# Reviewing a minibinder against a ParE-like toxin domain

This site asks a binder to reconcile several kinds of chemistry: a strand whose backbone offers hydrogen bonds, hydrophobic side chains that favor burial, and charged, mostly basic residues that need water or a partner. The target is a type II bacterial toxin-antitoxin system ParE-like toxin domain-containing protein, and the binder has 65 residues.

Target sequence: MMYKAVLLPRAEKQLRKLKDRGLIQEFRECLREICEQPSRKSKVGDLQGVWAHGFSYRGVSYRVAYFLDREKQTVYVIGLGSHEGFWEEIKRYLK

Starting binder: MKKIIKLMKKFNKLYELALKEYPDKEELIESAPMIRLDDDDNTLYFLDEDSTDDTDAVLTVKDPQ

The two are predicted to dock like this:
């Protein structure tokens, strides 16, 4: 059973700013992996209830932060970022 | 976590509105691989696998409030 991906406002705005179609495609593939097997290859983030799933694109490590609602089979995508500083930005946004 | 809870509630309200207002599109709504929540406009954009932004949405649902 496959979860649906909901891009919350921060993630929605980040997607609008991406100009590299290859990066957009890798992000979409990352979301598909999350939705097919939520949390399986993801790591618990610094915030309670928030997961992170990583991918690499052209030598840059990216992470996708998401919140998981298993009852409604929904992945809420909070944001996308590079490795360093990512969690501090997510914490600030969620505060 | 308060912000996430608020956003999840907003999404679920709009999602239920979509199912209520478009019963003939239930399969499209339930099968959409990606949904974008625009908090500023209280709008959901339902996207298929080929959509790149909200102008390519296969269904747009807006809360009239």
């Amino acid at each position: 059973m496959m979860y649906k991906a909901v891009l919350l406002p921060r993630a929605e705005k980040q997607l609008r700013k991406l100009k590299d179609r290859g990066l957009i495609q890798e992000f979409r593939e990352c979301l598909r992996e999350i939705c097919e097997q939520p949390s399986r290859k993801s790591k618990v983030g610094d915030l309670q209830g928030v997961w992170a799933h990583g991918f690499s694109y052209r030598g840059v490590s990216y992470r996708v932060a998401y919140f998981l609602d298993r009852e409604k089979q929904t992945v809420y995508v909070i944001g996308l970022g590079s490795h360093e500083g990512f969690w501090e930005e997510i914490k600030r946004y969620l505060k | 976590m308060k912000k996430i809870i608020k956003l999840m509630k907003k999404f679920n309200k709009l999602y239920e509105l979509a199912l209520k207002e478009y019963p003939d599109k239930e399969e499209l709504i339930e099968s959409a691989p990606m949904i974008r929540l625009d908090d500023d406009d209280n709008t959901l954009y339902f996207l298929d696998e080929d959509s790149t932004d909200d102008t390519d949405a296969v269904l747009t649902v807006k809360d009239p409030q």

Every structure and effect on binding here is computed, not measured. Each mutant is built on the parent sequence, meaning the best design so far, and compared with it.

## Asn12Glu + Pro33Gln

In the binder's first helix, Asn12 rests against target Lys72; in its first strand, Pro33 pairs with the backbone of target Ala5. The mutant is predicted to bind more avidly than the parent sequence, and both mutations are kept. Glu12 forms a salt bridge with target Lys72, despite nearby target Asp69, while Gln33 keeps the pairing and reaches target Met2. Either could explain the gain.

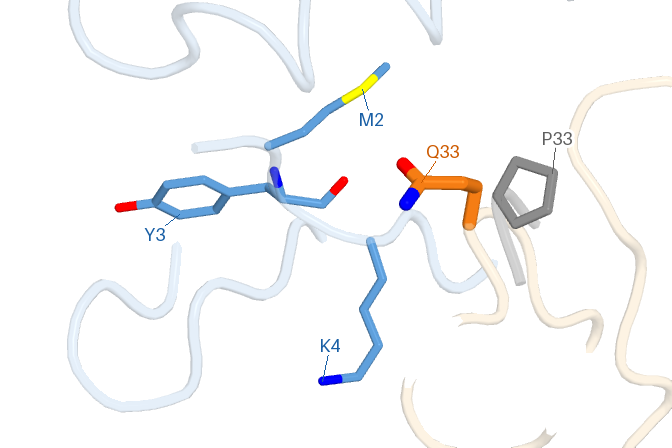
Pro33Gln beside target Met2, Tyr3 and Lys4, with the old side chain gray, the new one orange and target residues blue. Throughout, dashed lines are the polar contacts of just the one model drawn; the description keeps to bonds found in a majority of the models.

## Leu7Ile + Asp39Asn

The binder's helical Leu7 touches target Leu8 and Pro9, and its loop residue Asp39 also meets that proline. With both replaced, the predicted verdict is impairment. Both still touch Pro9, but Ile7 loses target Leu8. Branching in the helix or the lost negative charge may be responsible.

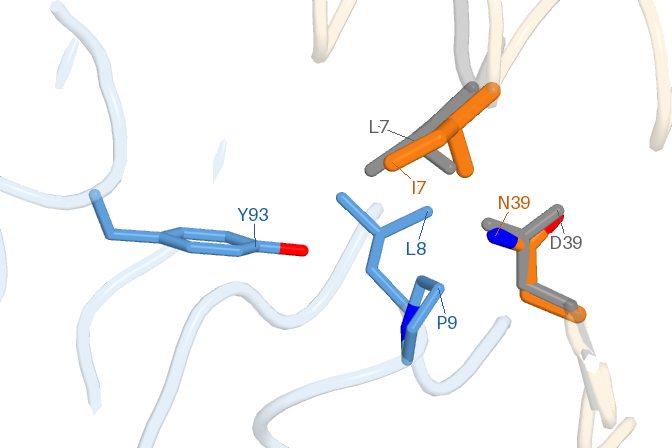
Leu7Ile + Asp39Asn with target Leu8, Pro9 and Tyr93.

## Thr52Leu

Binder loop residue Thr52 grazes target Arg28. With leucine in place, modelled binding is about the same as for the parent sequence, which stands. Leu52 only brushes target Ile24 and Arg28, probably burying too little surface to matter.

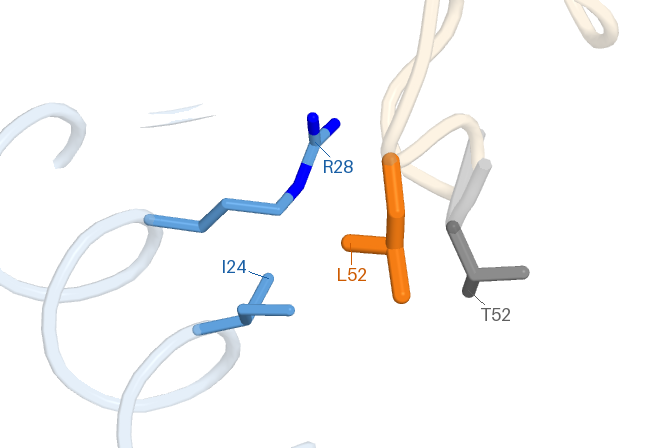
Thr52Leu near target Ile24 and Arg28.

## Leu37Arg

Leu37, on the binder's strand, pairs with the backbone of target Leu7 and lies against target Pro9. With arginine, predicted binding falls. Those contacts persist and binder Asp38 gains a salt bridge to target Arg16, but binder Met1 and Tyr15 lose contacts. A positive charge may be unwelcome near this basic target helix.

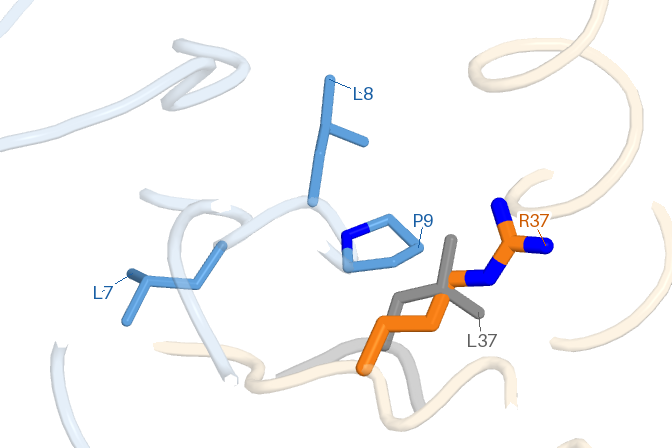
Leu37Arg beside target Leu7, Leu8 and Pro9.

## Ala32Pro + Glu49Leu

Binder loop residues Ala32 and Glu49 lightly touch target Lys4 and Arg28, respectively. This mutant is predicted to underperform the parent sequence by a wide margin. It cannot be placed reliably on the target, so contacts offer no explanation; proline might distort the approach to the strand.

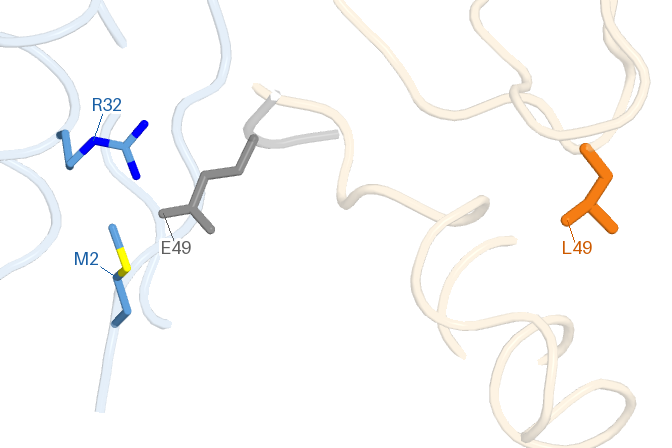
Glu49Leu, overlaid on the parent's pose, with target Met2 and Arg32.

## Leu7Asp

The binder's helical Leu7 sits against target Leu8 and Pro9. The aspartate mutant is expected to bind more avidly, and it becomes the parent sequence. Asp7 retains only Pro9, while binder Met8 reaches target Leu8 and binder Asp39 forms a salt bridge with target Lys13. A smaller, acidic residue may let its neighbors settle better.

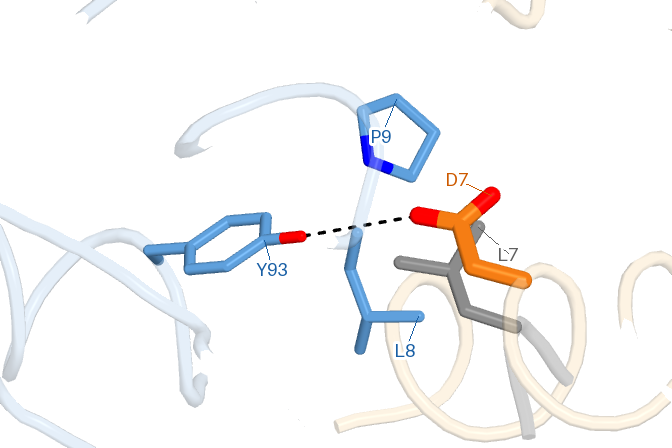
Leu7Asp with target Leu8, Pro9 and Tyr93.

## Ile35Phe

Binder strand residue Ile35 makes backbone hydrogen bonds with target Ala5 and Leu7 and covers target Lys4 and Val6. If phenylalanine is introduced, the expected verdict is no change, so isoleucine stays. Phe35 keeps these contacts, and gains and losses elsewhere may cancel.

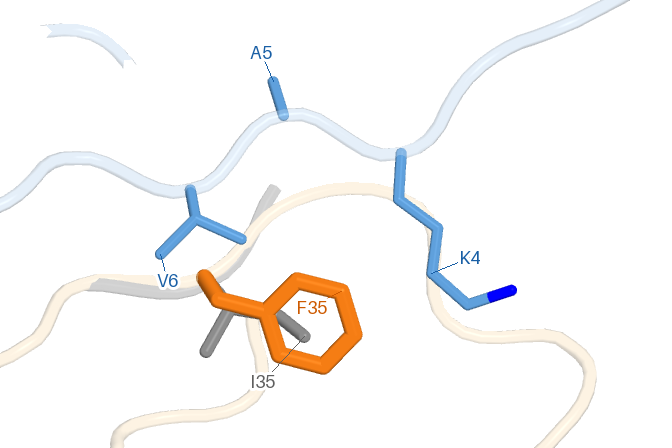
Ile35Phe beside target Lys4, Ala5 and Val6.

## Met34Phe + Thr52Leu

Met34, on the binder's strand, contacts target Leu7, while its loop residue Thr52 skims target Arg28. With both mutations, predicted binding is far stronger, and both carry forward. Phe34 meets target Arg28 and Leu31, and Leu52 now nestles among target Leu15, Phe27, Arg28 and Leu31. Since Thr52Leu alone makes little difference, phenylalanine probably either supplies the gain or helps leucine bury this hydrophobic patch.

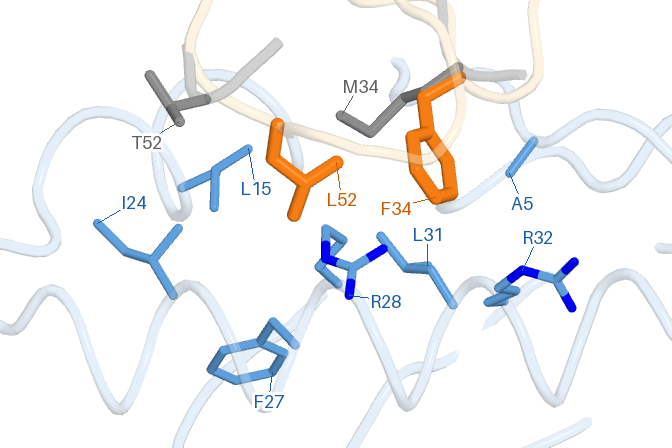
Met34Phe + Thr52Leu among target residues including Leu15, Phe27, Arg28 and Leu31.

## Glu12Asp + Asp40Gln

The binder's helical Glu12 and loop Asp40 form salt bridges with target Lys72 and Lys13, respectively. With both replaced, computed binding stays level, and neither mutation is kept. Asp12 preserves its bridge, whereas Gln40 makes no lasting contact. Binder Asp39, which also pairs with Lys13, may cushion the loss.

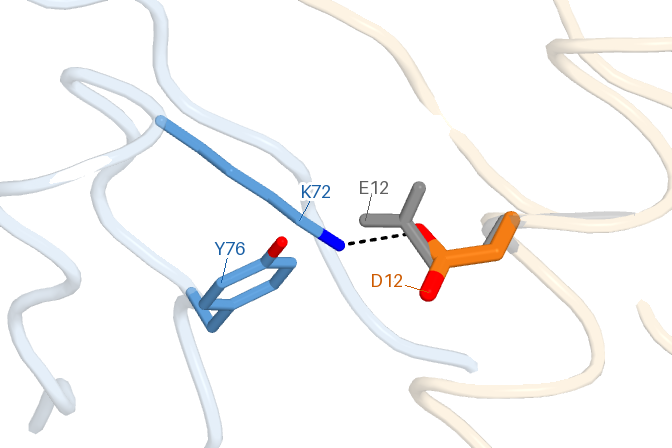
Glu12Asp near target Lys72 and Tyr76.

## Leu37Lys + Asp39Pro

The binder's strand Leu37 and loop Asp39 both touch target Pro9, and Asp39 also pairs with target Lys13. The mutant is expected to underperform the parent sequence badly. Lys37 keeps leucine's contacts and Pro39 adds target Glu12 and Arg16, but the bridges from binder positions 39 and 40 to Lys13 vanish. A less acidic segment probably suits this surface poorly.

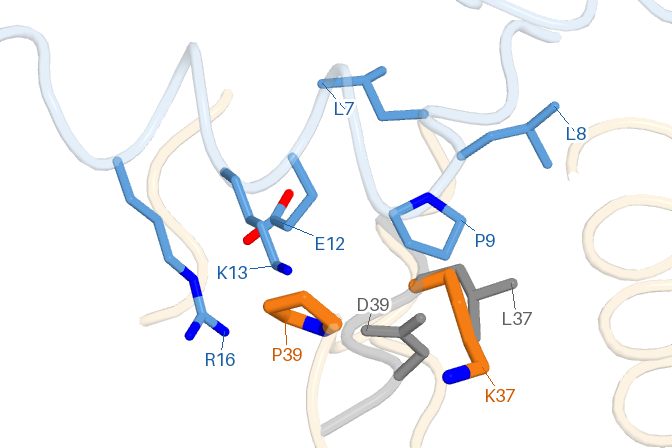
Leu37Lys + Asp39Pro with target residues including Pro9, Glu12, Lys13 and Arg16.

## Ala32Thr

Ala32, just before the binder's strand, has only glancing contact with target Lys4. The mutant is predicted to bind less avidly than the parent sequence. Thr32 adds nothing, while binder Ile35 loses its packing against target Lys4 and Val6. The branched side chain may shift the strand.

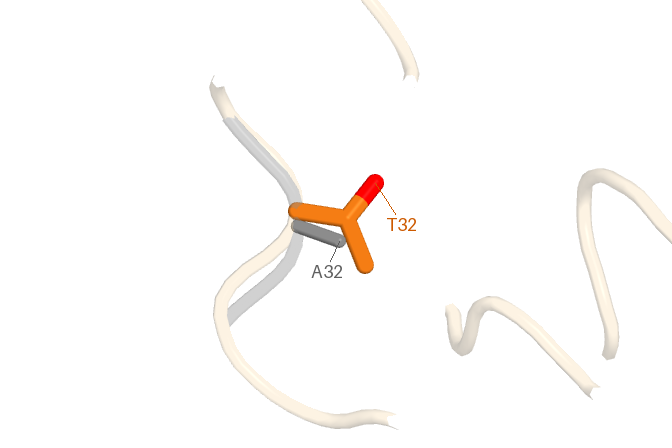
Ala32Thr, with no target residue close enough to draw.

## Leu52Ile

Binder loop residue Leu52 contacts target Leu15, Phe27, Arg28 and Leu31. For isoleucine, the predicted verdict is no change, and leucine remains. Ile52 keeps only Leu15 and Arg28, suggesting some latitude in how this patch is covered.

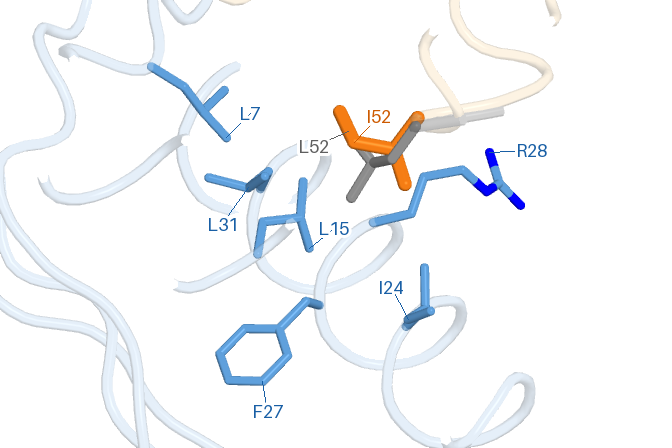
Leu52Ile among target residues including Leu15, Phe27, Arg28 and Leu31.

## Asp7Ala + Ser51Arg

The binder's helical Asp7 touches target Pro9 and now hydrogen-bonds to target Tyr93; its loop Ser51 brushes target Arg28. With both mutations, modelled binding is weaker. Ala7 gains target Leu8 but loses the hydrogen bond, Arg51 stays peripheral, and salt bridges to target Arg16 and Arg32 disappear. The lost bond or the more positive charge could be responsible.

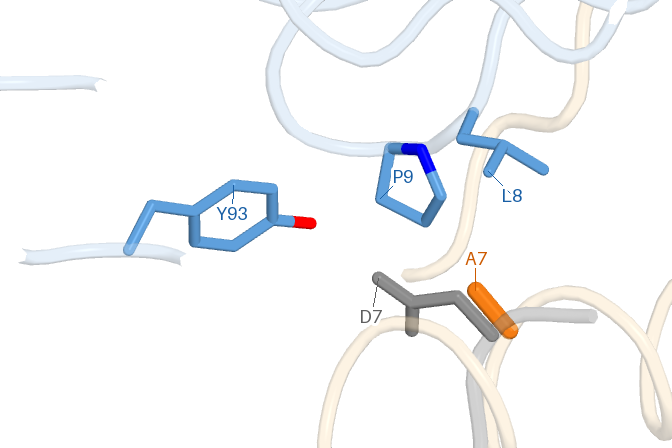
Asp7Ala with target Leu8, Pro9 and Tyr93.

## Ile35Trp + Arg36Lys

On the binder's strand, Ile35 covers target Lys4 and Val6, while Arg36 lies along target Leu7 and Leu15 and pairs with target Glu12. With both replaced, predicted binding falls sharply. Trp35 keeps isoleucine's contacts, but Lys36 loses the salt bridge and Leu15, and binder Lys3 and Asp7 release target Tyr93. Lysine's shorter reach, tryptophan's bulk or both may be at fault.

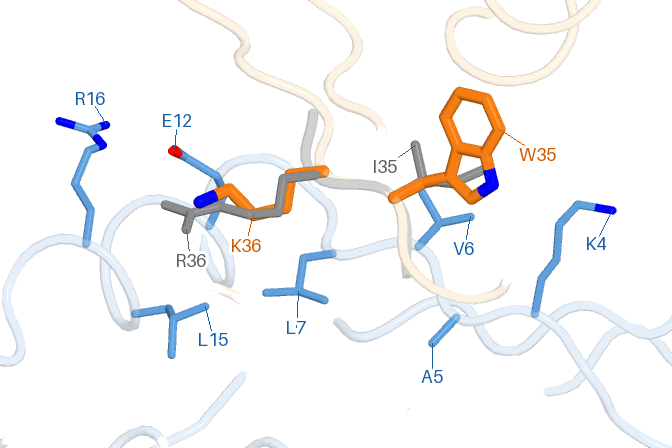
Ile35Trp + Arg36Lys with target residues including Lys4, Val6, Glu12 and Leu15.

## Ile4Thr + Glu49Lys

The binder's helical Ile4 sits among target Leu8, Phe67, Ile78, Tyr93 and Leu94. Its loop Glu49 has a salt bridge to target Arg32 and a backbone hydrogen bond to target Arg28. The mutant is predicted to match the parent sequence and is not adopted. Thr4 retains Phe67 and Tyr93, and Lys49 only the hydrogen bond. The contacts do not explain this tolerance.

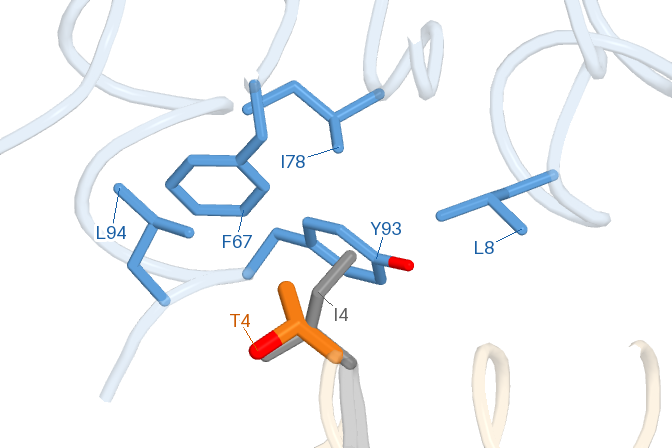
Ile4Thr with target Leu8, Phe67, Ile78, Tyr93 and Leu94.

## Met1Trp + Asp7Tyr

The binder's terminal Met1 pairs with the backbone of target Leu94 and Lys95, and its helical Asp7 bonds to target Tyr93. The mutant is expected to bind far less avidly. Trp1 gains target Val50 and Phe67 but loses Lys95, Tyr7 loses the Tyr93 bond, and salt bridges to target Lys13 and Arg32 break. Aromatic bulk apparently cannot replace these polar contacts.

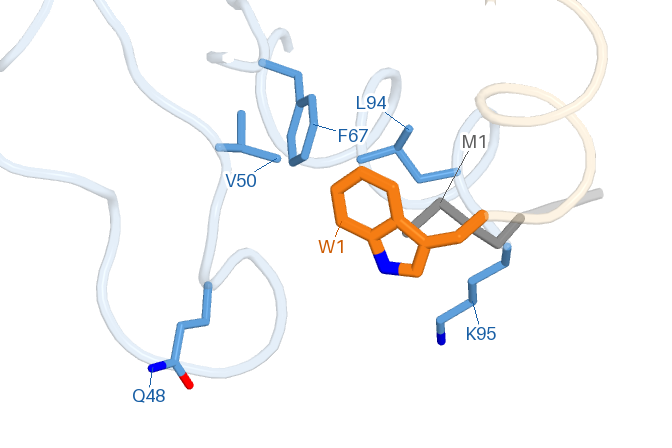
Met1Trp near target Gln48, Val50, Phe67, Leu94 and Lys95.

## Glu12Met + Tyr15Leu

On the binder's helix, Glu12 pairs with target Lys72 and Tyr15 grazes target Lys4. If both are replaced, the computed verdict is no change, so the parent sequence stands. Binder Leu15 makes no persistent contact, and Met12 merely leans on target Lys72, suggesting that this salt bridge is dispensable.

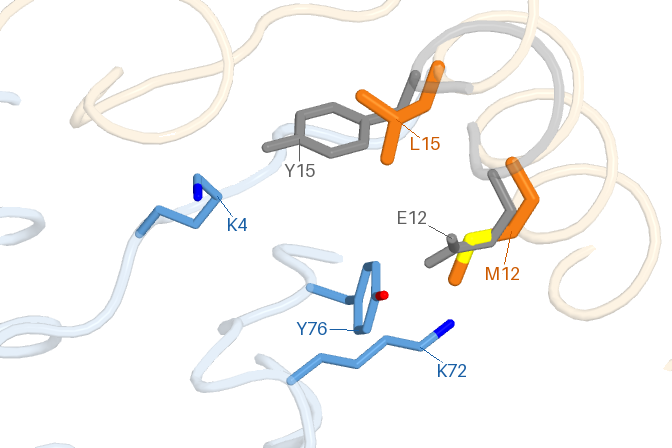
Glu12Met + Tyr15Leu with target Lys4, Lys72 and Tyr76.

## Ile4Leu + Glu49Pro

The binder's helical Ile4 occupies the hydrophobic cluster around target Phe67, and its loop Glu49 engages target Arg28 and Arg32. With both mutations, expected binding is about the same, and neither is kept. Leu4 loses target Leu8 and Ile78, while Pro49 keeps only the backbone bond to Arg28, again suggesting tolerant positions.

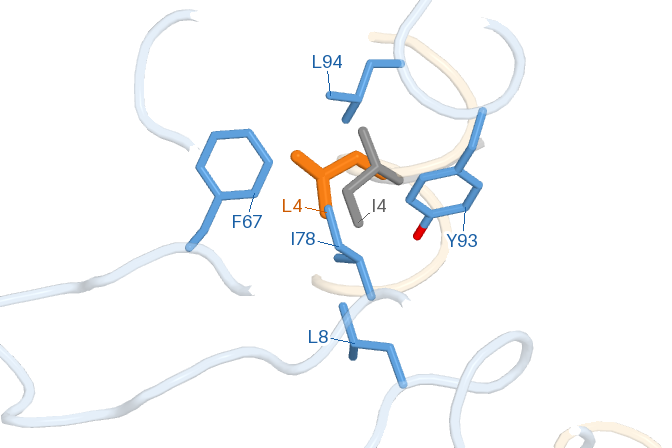
Ile4Leu with target Leu8, Phe67, Ile78, Tyr93 and Leu94.

## What this target wants

The best design carries Leu7Asp + Asn12Glu + Pro33Gln + Met34Phe + Thr52Leu. It is predicted to bind far better than the starting binder, with a confidently modelled interface.

Best sequence: MKKIIKDMKKFEKLYELALKEYPDKEELIESAQFIRLDDDDNTLYFLDEDSLDDTDAVLTVKDPQ

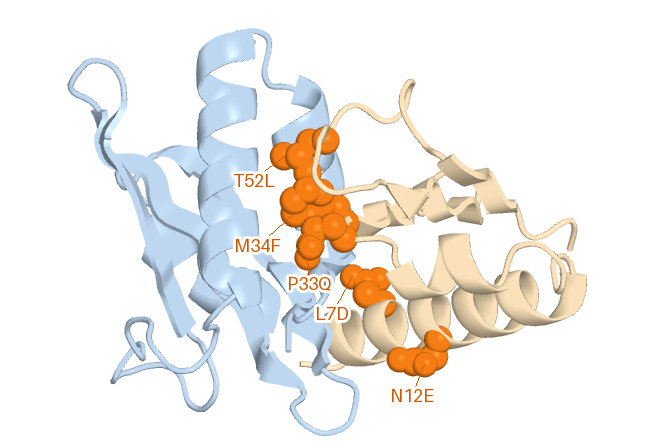
The whole complex, with the target pale blue, the binder pale orange and side chains changed from the start as orange spheres.

The predictions favor a binder strand, residues 33 to 37, paired with the backbone of target Ala5 and Leu7. Beside it, they favor Phe34 together with leucine or isoleucine at 52, covering the target helices near Leu15 and Leu31. The strand does well with isoleucine or phenylalanine at 35, arginine at 36 facing target Glu12, and leucine at 37, followed by an acidic loop facing target Lys13.

On the binder's helix, aspartate is the preferred residue tried at 7, while Met8 and Phe11 supply hydrophobic contacts that remain untested. Binder positions 4, 12, 15 and 49 appear permissive. The predictions argue against enlarging binder Ala32 or placing a positive charge at 37 and, from paired mutations only, against removing Asp39, replacing Arg36 or adding large aromatics at 1 and 7.